# Shaping a helical minibinder against pumilarin

How do you grip a surface that offers so few handles? The site on pumilarin, from Bacillus safensis, is mostly helical and rich in alanine, valine, serine and threonine. With little charge to pair with, a binder has to cover small greasy side chains without stranding the polar groups between them.

The target sequence: LAKEFGIPGSVAAVVLNVVEAGGAVTTIVSILTAVGSGGLSLIAAAGKETIRQYLKNEIKKKGRKAVIAW

The starting design, a 79-residue minibinder: QHHHKSKAQKRREFKALLKDTEGAAKMLRKDPKLAMRMIRRIIRKTDRFADENEDDDKAQEQARELKDFLRYLLRKAAQ

Computed backbone of the complex, before any changes:
Amino acid sequence: LAKEFGIPGSVAAVVLNVVEAGGAVTTIVSILTAVGSGGLSLIAAAGKETIRQYLKNEIKKKGRKAVIAW
Amino acid sequence: QHHHKSKAQKRREFKALLKDTEGAAKMLRKDPKLAMRMIRRIIRKTDRFADENEDDDKAQEQARELKDFLRYLLRKAAQ
Repeated sequence: LAKEFGIPGSVAAVVLNVVEAGGAVTTIVSILTAVGSGGLSLIAAAGKETIRQYLKNEIKKKGRKAVIAW
Repeated sequence: QHHHKSKAQKRREFKALLKDTEGAAKMLRKDPKLAMRMIRRIIRKTDRFADENEDDDKAQEQARELKDFLRYLLRKAAQ
């Protein structure tokens, strides 16, 4: 998230905590919207998937630390 | 020294902190002064969560990560 979207590690960590806890999509969207353009770009990158499912899939593919760096 | 919290209790409490954090994030643009007050309160609640779980490395990491984000939001609210 840092490399592709410019999302700070502290923000990424909290977003992934919500994803892994099965938290609400609205919670994730609210947090990412507060970040600014990088967060909005990430929401757009999910396309037709919910942002929760999109990030859950990325964690499954590359692991938590790699997603934060991404 | 009696019983420590179960994993389920800790998970429930941390989820409540995340929900509180959503509320503050939603308030950030509408009423920055209220959002700052909400954020400071959540920081205090997160500190208590950490204090109540001193020997739980995962809980400590979660509290630290959440406080880092809350401090980020506090800076944005003050702009």

All structures and outcomes here are computed predictions, and none has been checked by experiment. Each candidate makes a few replacements in the incumbent, the best design so far, and is compared with it. Residues belong to the binder unless marked as the target's. The first incumbent is the starting design, which cannot be placed on the target with confidence.

## Candidate 1: E65W/D68L/F69I

E65W/D68L/F69I ranks lower than the start. Helix 3 trades two acids for hydrophobic residues and an aromatic ring for a branched side chain. Neither design has a reliable pose, so contacts cannot explain the difference, and the start remains the incumbent.

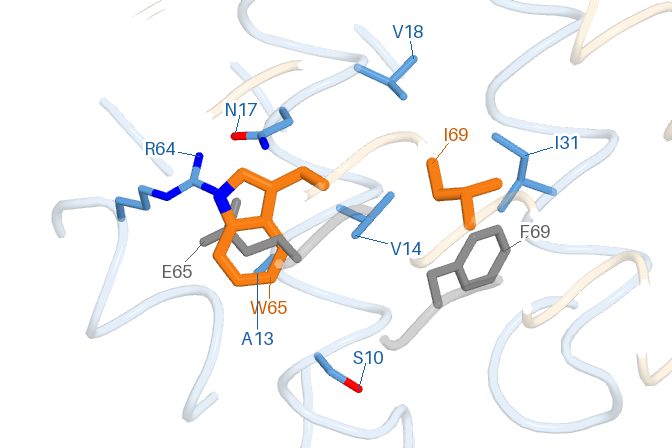
E65W and F69I near target V14, N17, I31 and R64, with old side chains in gray, new ones in orange and target residues in blue. Here and below, any dashes link polar atoms that lie close in one sampled model; a bond that most other predictions lack is treated as absent in the text.

## Candidate 2: E22N/Y72I/K76A

E22N/Y72I/K76A is predicted to be deleterious. It removes an acid from helix 1, plus a ring and a positive charge from helix 3. The binder's placement stays uncertain, and the replacements are dropped.

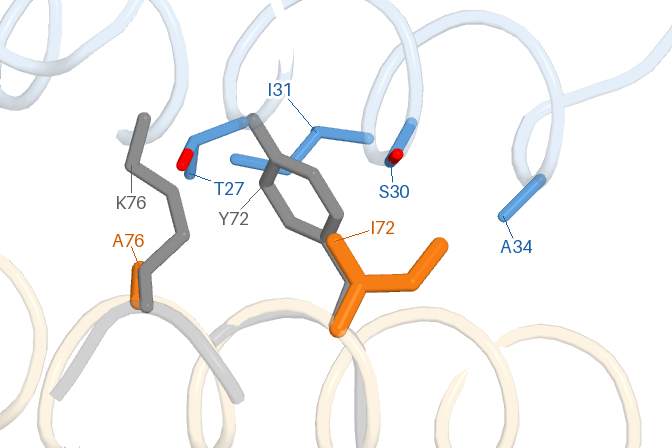
Y72I and K76A with target T27, S30, I31 and A34, the old binder overlaid on the new pose.

## Candidate 3: Q9E/F69L

With Q9E/F69L, predicted binding is much stronger. A confident pose appears, in which L69 on helix 3 rests against target V11, V14 and I31. E9 on helix 1 makes no lasting contact. Leucine may fit this aliphatic patch better than a rigid phenyl ring, although the pair is not tested separately. This design becomes the incumbent.

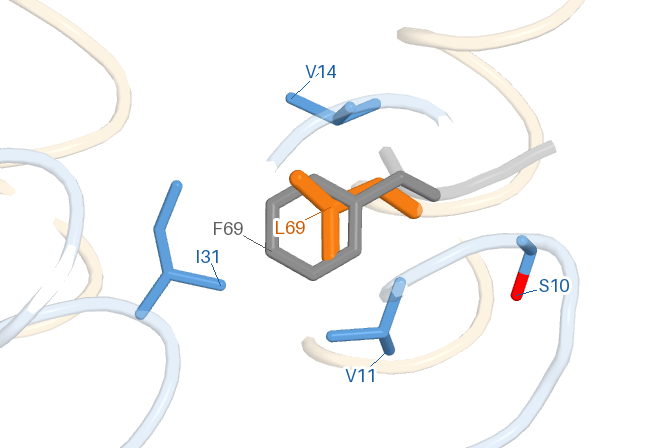
F69L beside target S10, V11, V14 and I31.

## Candidate 4: Q1N/L28I/L69A

Q1N/L28I/L69A ranks slightly higher. A69 keeps target V11 and V14 as neighbors and exchanges target I31 for S10. On helix 1, I28 only grazes target A34, against which leucine was packed, while the terminal N1 has no steady partner.

Elsewhere, T21 meets target I31, L66 meets target V14, and E65 forms a salt bridge with target R64. A smaller residue at 69 may let the surrounding helices settle closer. All three replacements carry forward.

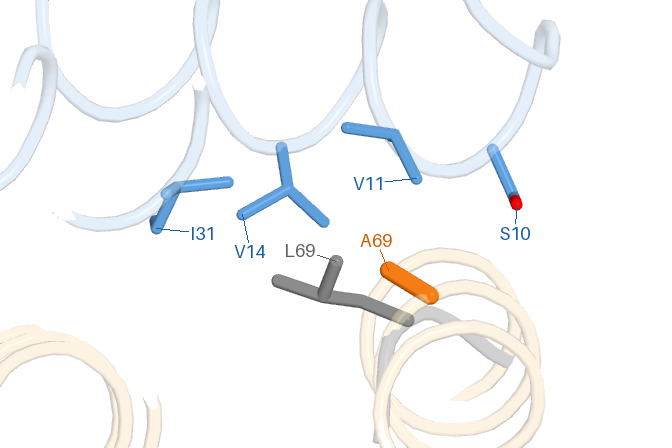
L69A beside target S10, V11, V14 and I31.

## Candidate 5: L18F/I42T/F49W/K76R

L18F/I42T/F49W/K76R is predicted to be slightly beneficial. On helix 1, the broader F18 covers target N17 as well as V18. On helix 3, K76 leaned on target V35 and hydrogen-bonded to its backbone; R76, with more donor groups, bonds to the backbones of both target A34 and V35. E22 also gains a hydrogen bond to the backbone of target T27.

T42 and W49 on helix 2 make no stable target contact. No single replacement can claim the gain, and all four enter the incumbent.

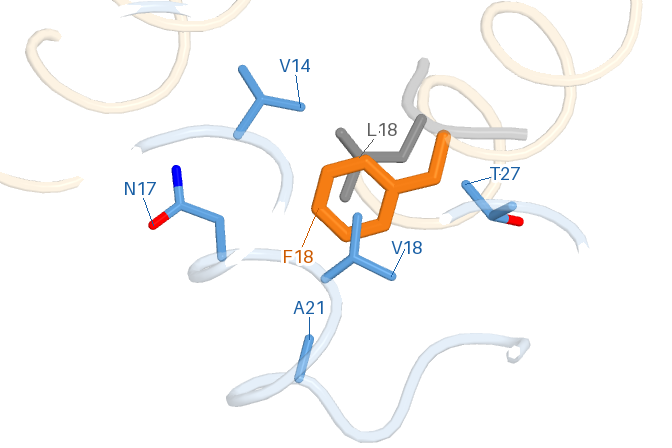
L18F among target V14, N17, V18, A21 and T27.

## Candidate 6: A59V/A69L

A59V/A69L is computed to be strongly unfavorable. Position 59 on helix 3 has no regular partner either way. L69 regains target I31 in place of S10, but helix 1 changes its grip: R11 and F14 pick up contacts, while F18 loses target N17 and E22 loses its hydrogen bond and packing with target T26.

Leucine, part of a large gain when it replaced phenylalanine, may be too bulky for the interface that has since formed around alanine. The incumbent keeps both alanines.

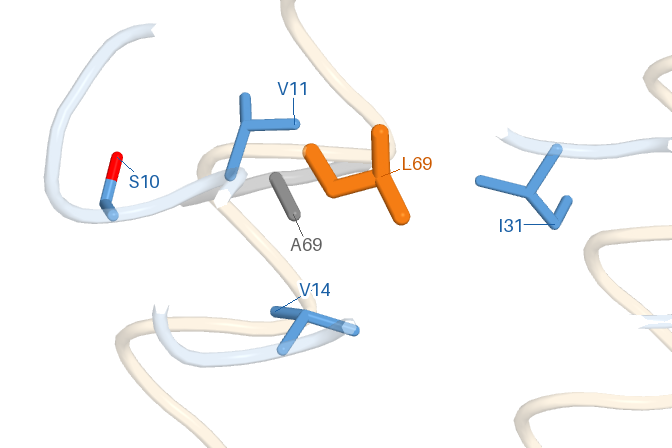
A69L beside target S10, V11, V14 and I31.

## Candidate 7: K10I/I28L/L66Q

K10I/I28L/L66Q ranks far lower and is discarded. In the incumbent, K10 has no steady contact, I28 brushes target A34, and L66 on helix 3 lies against target V14. The candidate has no dependable pose. Setting a polar amide against that valine is a plausible cause.

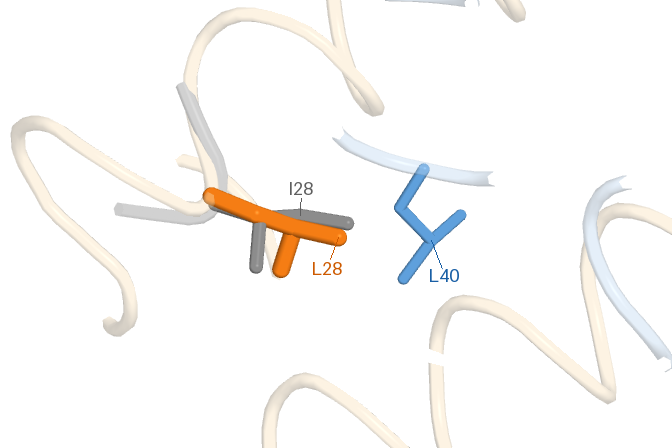
I28L with target L40, the old binder overlaid on the new pose.

## Candidate 8: I28L/R76K

I28L/R76K is predicted to be neutral, so the incumbent stays. Position 28 still skims target A34. K76 gives up the backbone bond to target A34 but keeps the one to target V35 and packs there, while R29 gains a bond to the backbone of target T33. Both conservative replacements seem tolerated, which makes I28L an unlikely culprit in candidate 7.

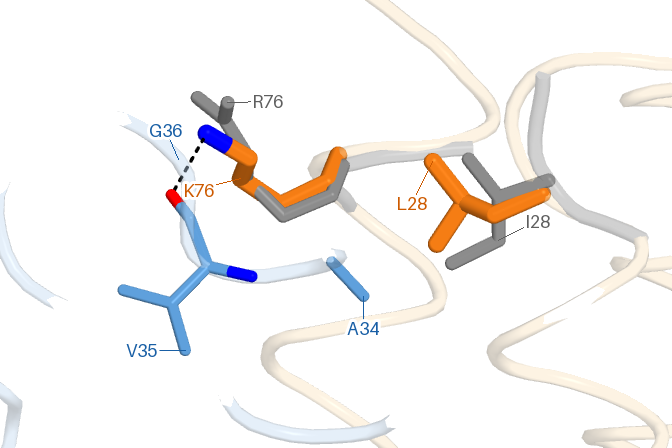
R76K and I28L near target A34, V35 and G36.

## Candidate 9: E22Q/K26V/Y72L/R76V

Predicted binding is much weaker with E22Q/K26V/Y72L/R76V. In the incumbent, E22 hydrogen-bonds to target T26 and T27, K26 rests on target S30, and Y72 spans target P8, V11 and V35. The replacements neutralize the acid, shorten the other two and remove the side-chain donors of R76. Any of these could explain why the pose becomes uncertain, and none is kept.

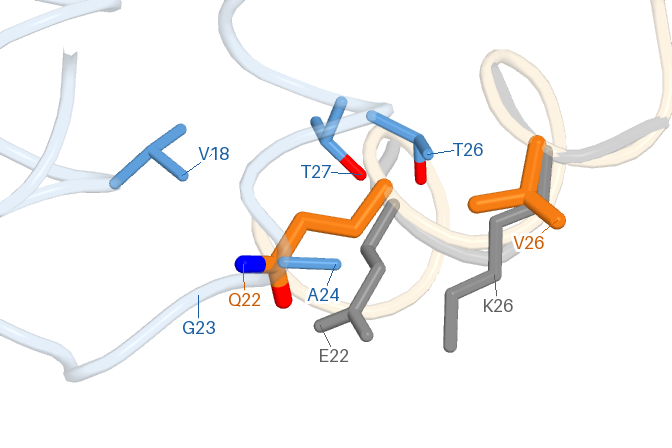
E22Q and K26V with target V18, T26 and T27, the old binder overlaid on the new pose.

## Candidate 10: T21F/L73M

T21F/L73M is predicted to be highly deleterious and is set aside. The incumbent's compact T21 sits against target I31, while L73 on helix 3 just reaches target A34. A phenyl ring at 21 may crowd the interface, though the candidate offers no trustworthy pose to confirm this.

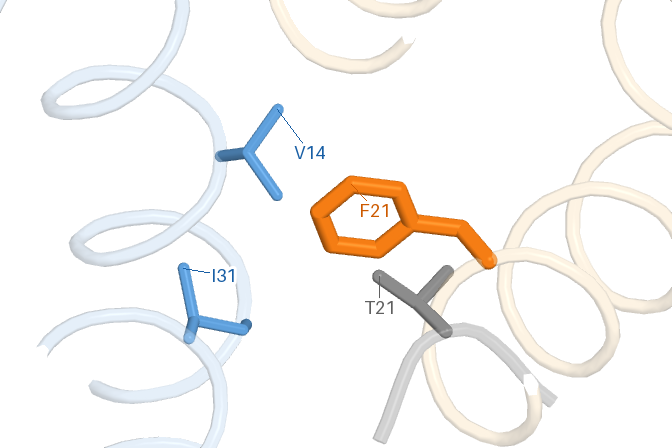
T21F near target V14 and I31.

## Candidate 11: T21F/K26S/Y72W/R76F

T21F/K26S/Y72W/R76F ranks far below the incumbent, which stays in place. Larger rings replace the side chains facing target I31 and P8, the residue beside target S30 shrinks, and F76 cannot supply arginine's hydrogen bonds. No clear binding arrangement remains, suggesting that extra aromatic surface is a poor substitute for fit.

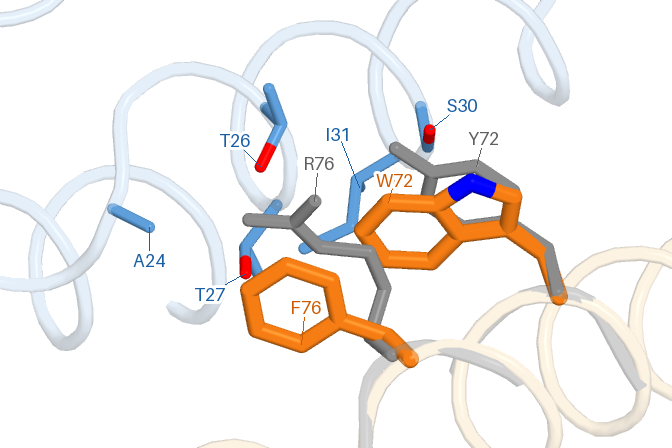
Y72W and R76F with target T26, T27, S30 and I31, the old binder overlaid on the new pose.

## Candidate 12: T42I/R76K

T42I/R76K ranks about level with the incumbent and is not adopted. Position 42 still lacks a stable partner, and lysine again packs and bonds at target V35 without arginine's bond to target A34. Undoing half of candidate 5 thus costs little. That tentatively points to L18F, the interface member of the other half, as a source of that small gain.

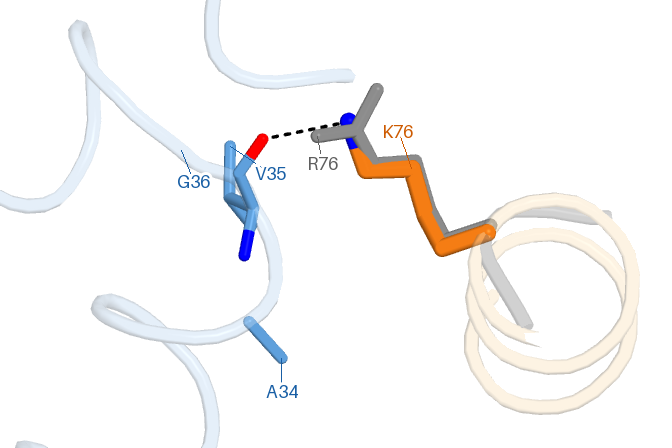
R76K beside target A34, V35 and G36.

## Candidate 13: F18T/E22Y/A25F/R76M

F18T/E22Y/A25F/R76M is computed to be very unfavorable. It removes the ring covering target N17 and V18, the carboxylate at the target's threonine pair, and the donors at 76. It also puts a large ring where A25 sits close to target S30. The pose is no longer reliable, the causes cannot be separated, and the incumbent holds.

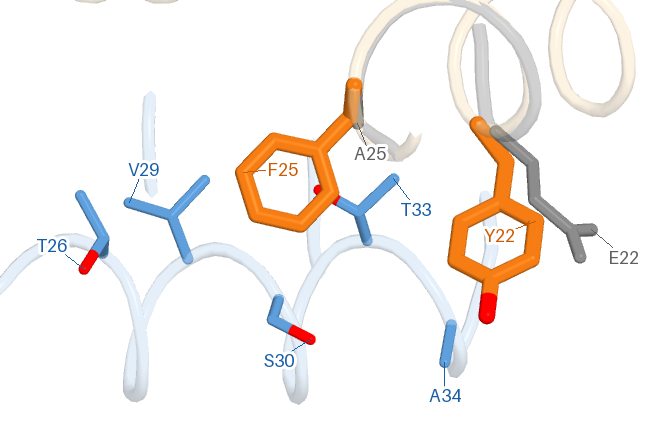
E22Y and A25F with target T26, V29, S30 and T33, the old binder overlaid on the new pose.

## Candidate 14: K15N/E22L/D68K/A69H

K15N/E22L/D68K/A69H greatly weakens predicted binding and is rejected. The incumbent's K15, on helix 1, touches target A21 and hydrogen-bonds to its backbone, while D68 only grazes target S10. Leucine cannot reproduce the polar bonds of E22, and histidine may overfill the space at 69. With the new placement in doubt, both explanations remain inferences.

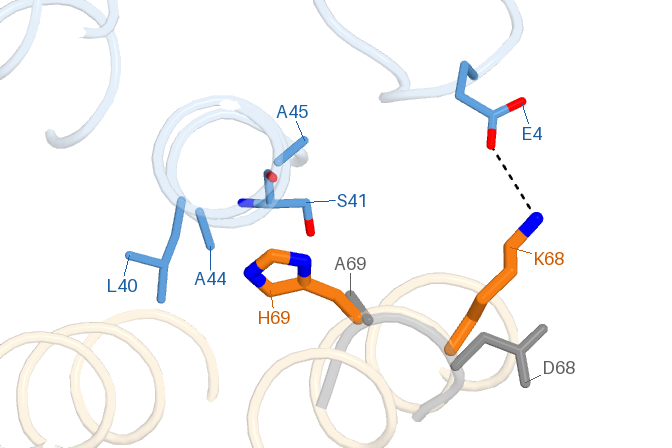
A69H and D68K with target E4, L40, S41 and A44, the old binder overlaid on the new pose.

## Candidate 15: K15L/I28L/L66Q

K15L/I28L/L66Q ranks much lower, leaving the incumbent unchanged. L15 lacks the amine that bonded to target A21, and glutamine again replaces the leucine facing target V14. As in candidate 7, no convincing pose emerges. The repeat casts suspicion on L66Q, although K15L may contribute.

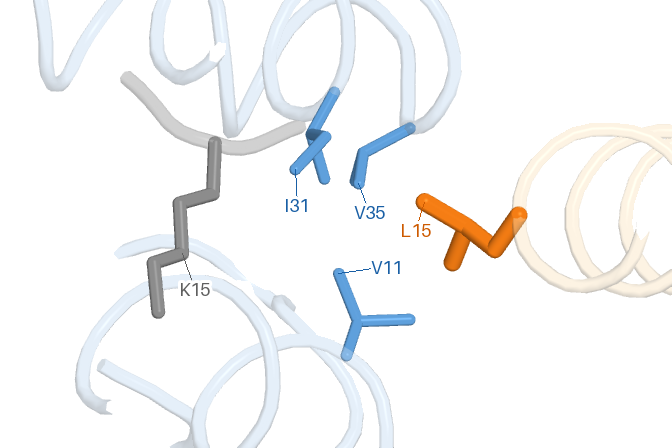
K15L with target V11, I31 and V35, the old binder overlaid on the new pose.

## Candidate 16: Q62L/D68L

Q62L/D68L is predicted to be strongly deleterious and is not kept. These helix 3 residues make only glancing contact in the incumbent, Q62 with target N17 and D68 with target S10. Yet confidence in the pose disappears when both become leucine. Such light contacts do not explain so large a drop.

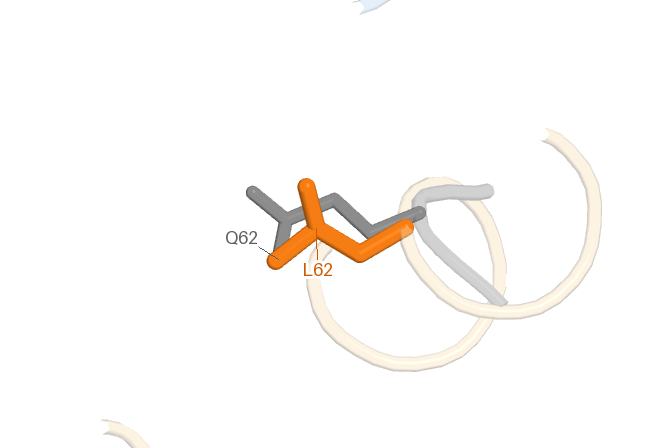
Q62L with the old binder overlaid on the new pose and no target residue near enough to draw.

## What pumilarin asks of a binder

The best design is candidate 5, which ranks far above the start and has a confidently predicted interface. It carries Q1N/Q9E/L18F/L28I/I42T/F49W/F69A/K76R.

Its sequence: NHHHKSKAEKRREFKALFKDTEGAAKMIRKDPKLAMRMIRRTIRKTDRWADENEDDDKAQEQARELKDALRYLLRRAAQ

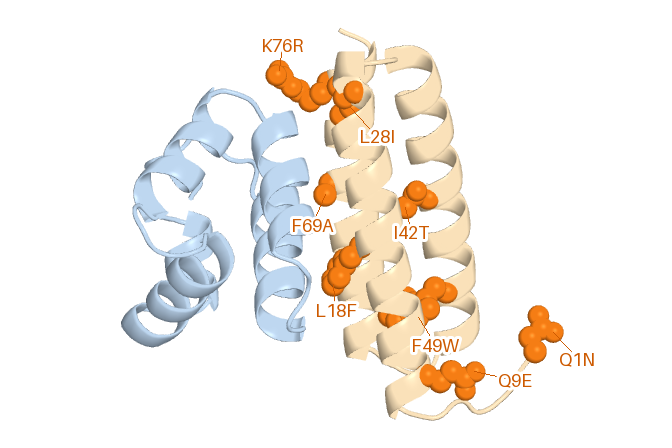
The final complex, with the target in pale blue, the binder in pale orange and side chains that differ from the start as orange spheres.

The predictions favor a close-fitting, largely nonpolar center built from helices 1 and 3. Position 69 does best with a small side chain, alanine, against target S10, V11 and V14. Around it, aliphatic L66 meets target V14, compact T21 meets target I31, and A25 and K26 lie against target S30. The aromatic rings sit to either side, F18 over target N17 and V18, and Y72 over target P8, V11 and V35.

They also favor polar anchors around that center. The acids E22 and E65 engage target T26 and T27, and target N17 and R64, respectively. Long basic side chains reach the target's backbone, with K15 at target A21 and either arginine or lysine at 76 reaching target V35.

The changes to avoid appear to be added bulk at 21, 25 or 69, a polar residue at 66, loss of the hydrogen-bonding groups at 15, 22 or 76, and leucines at both 62 and 68. Each was tried alongside other replacements, so the overall pattern is firmer than any single rule: the predictions favor a snug center with its polar rim intact.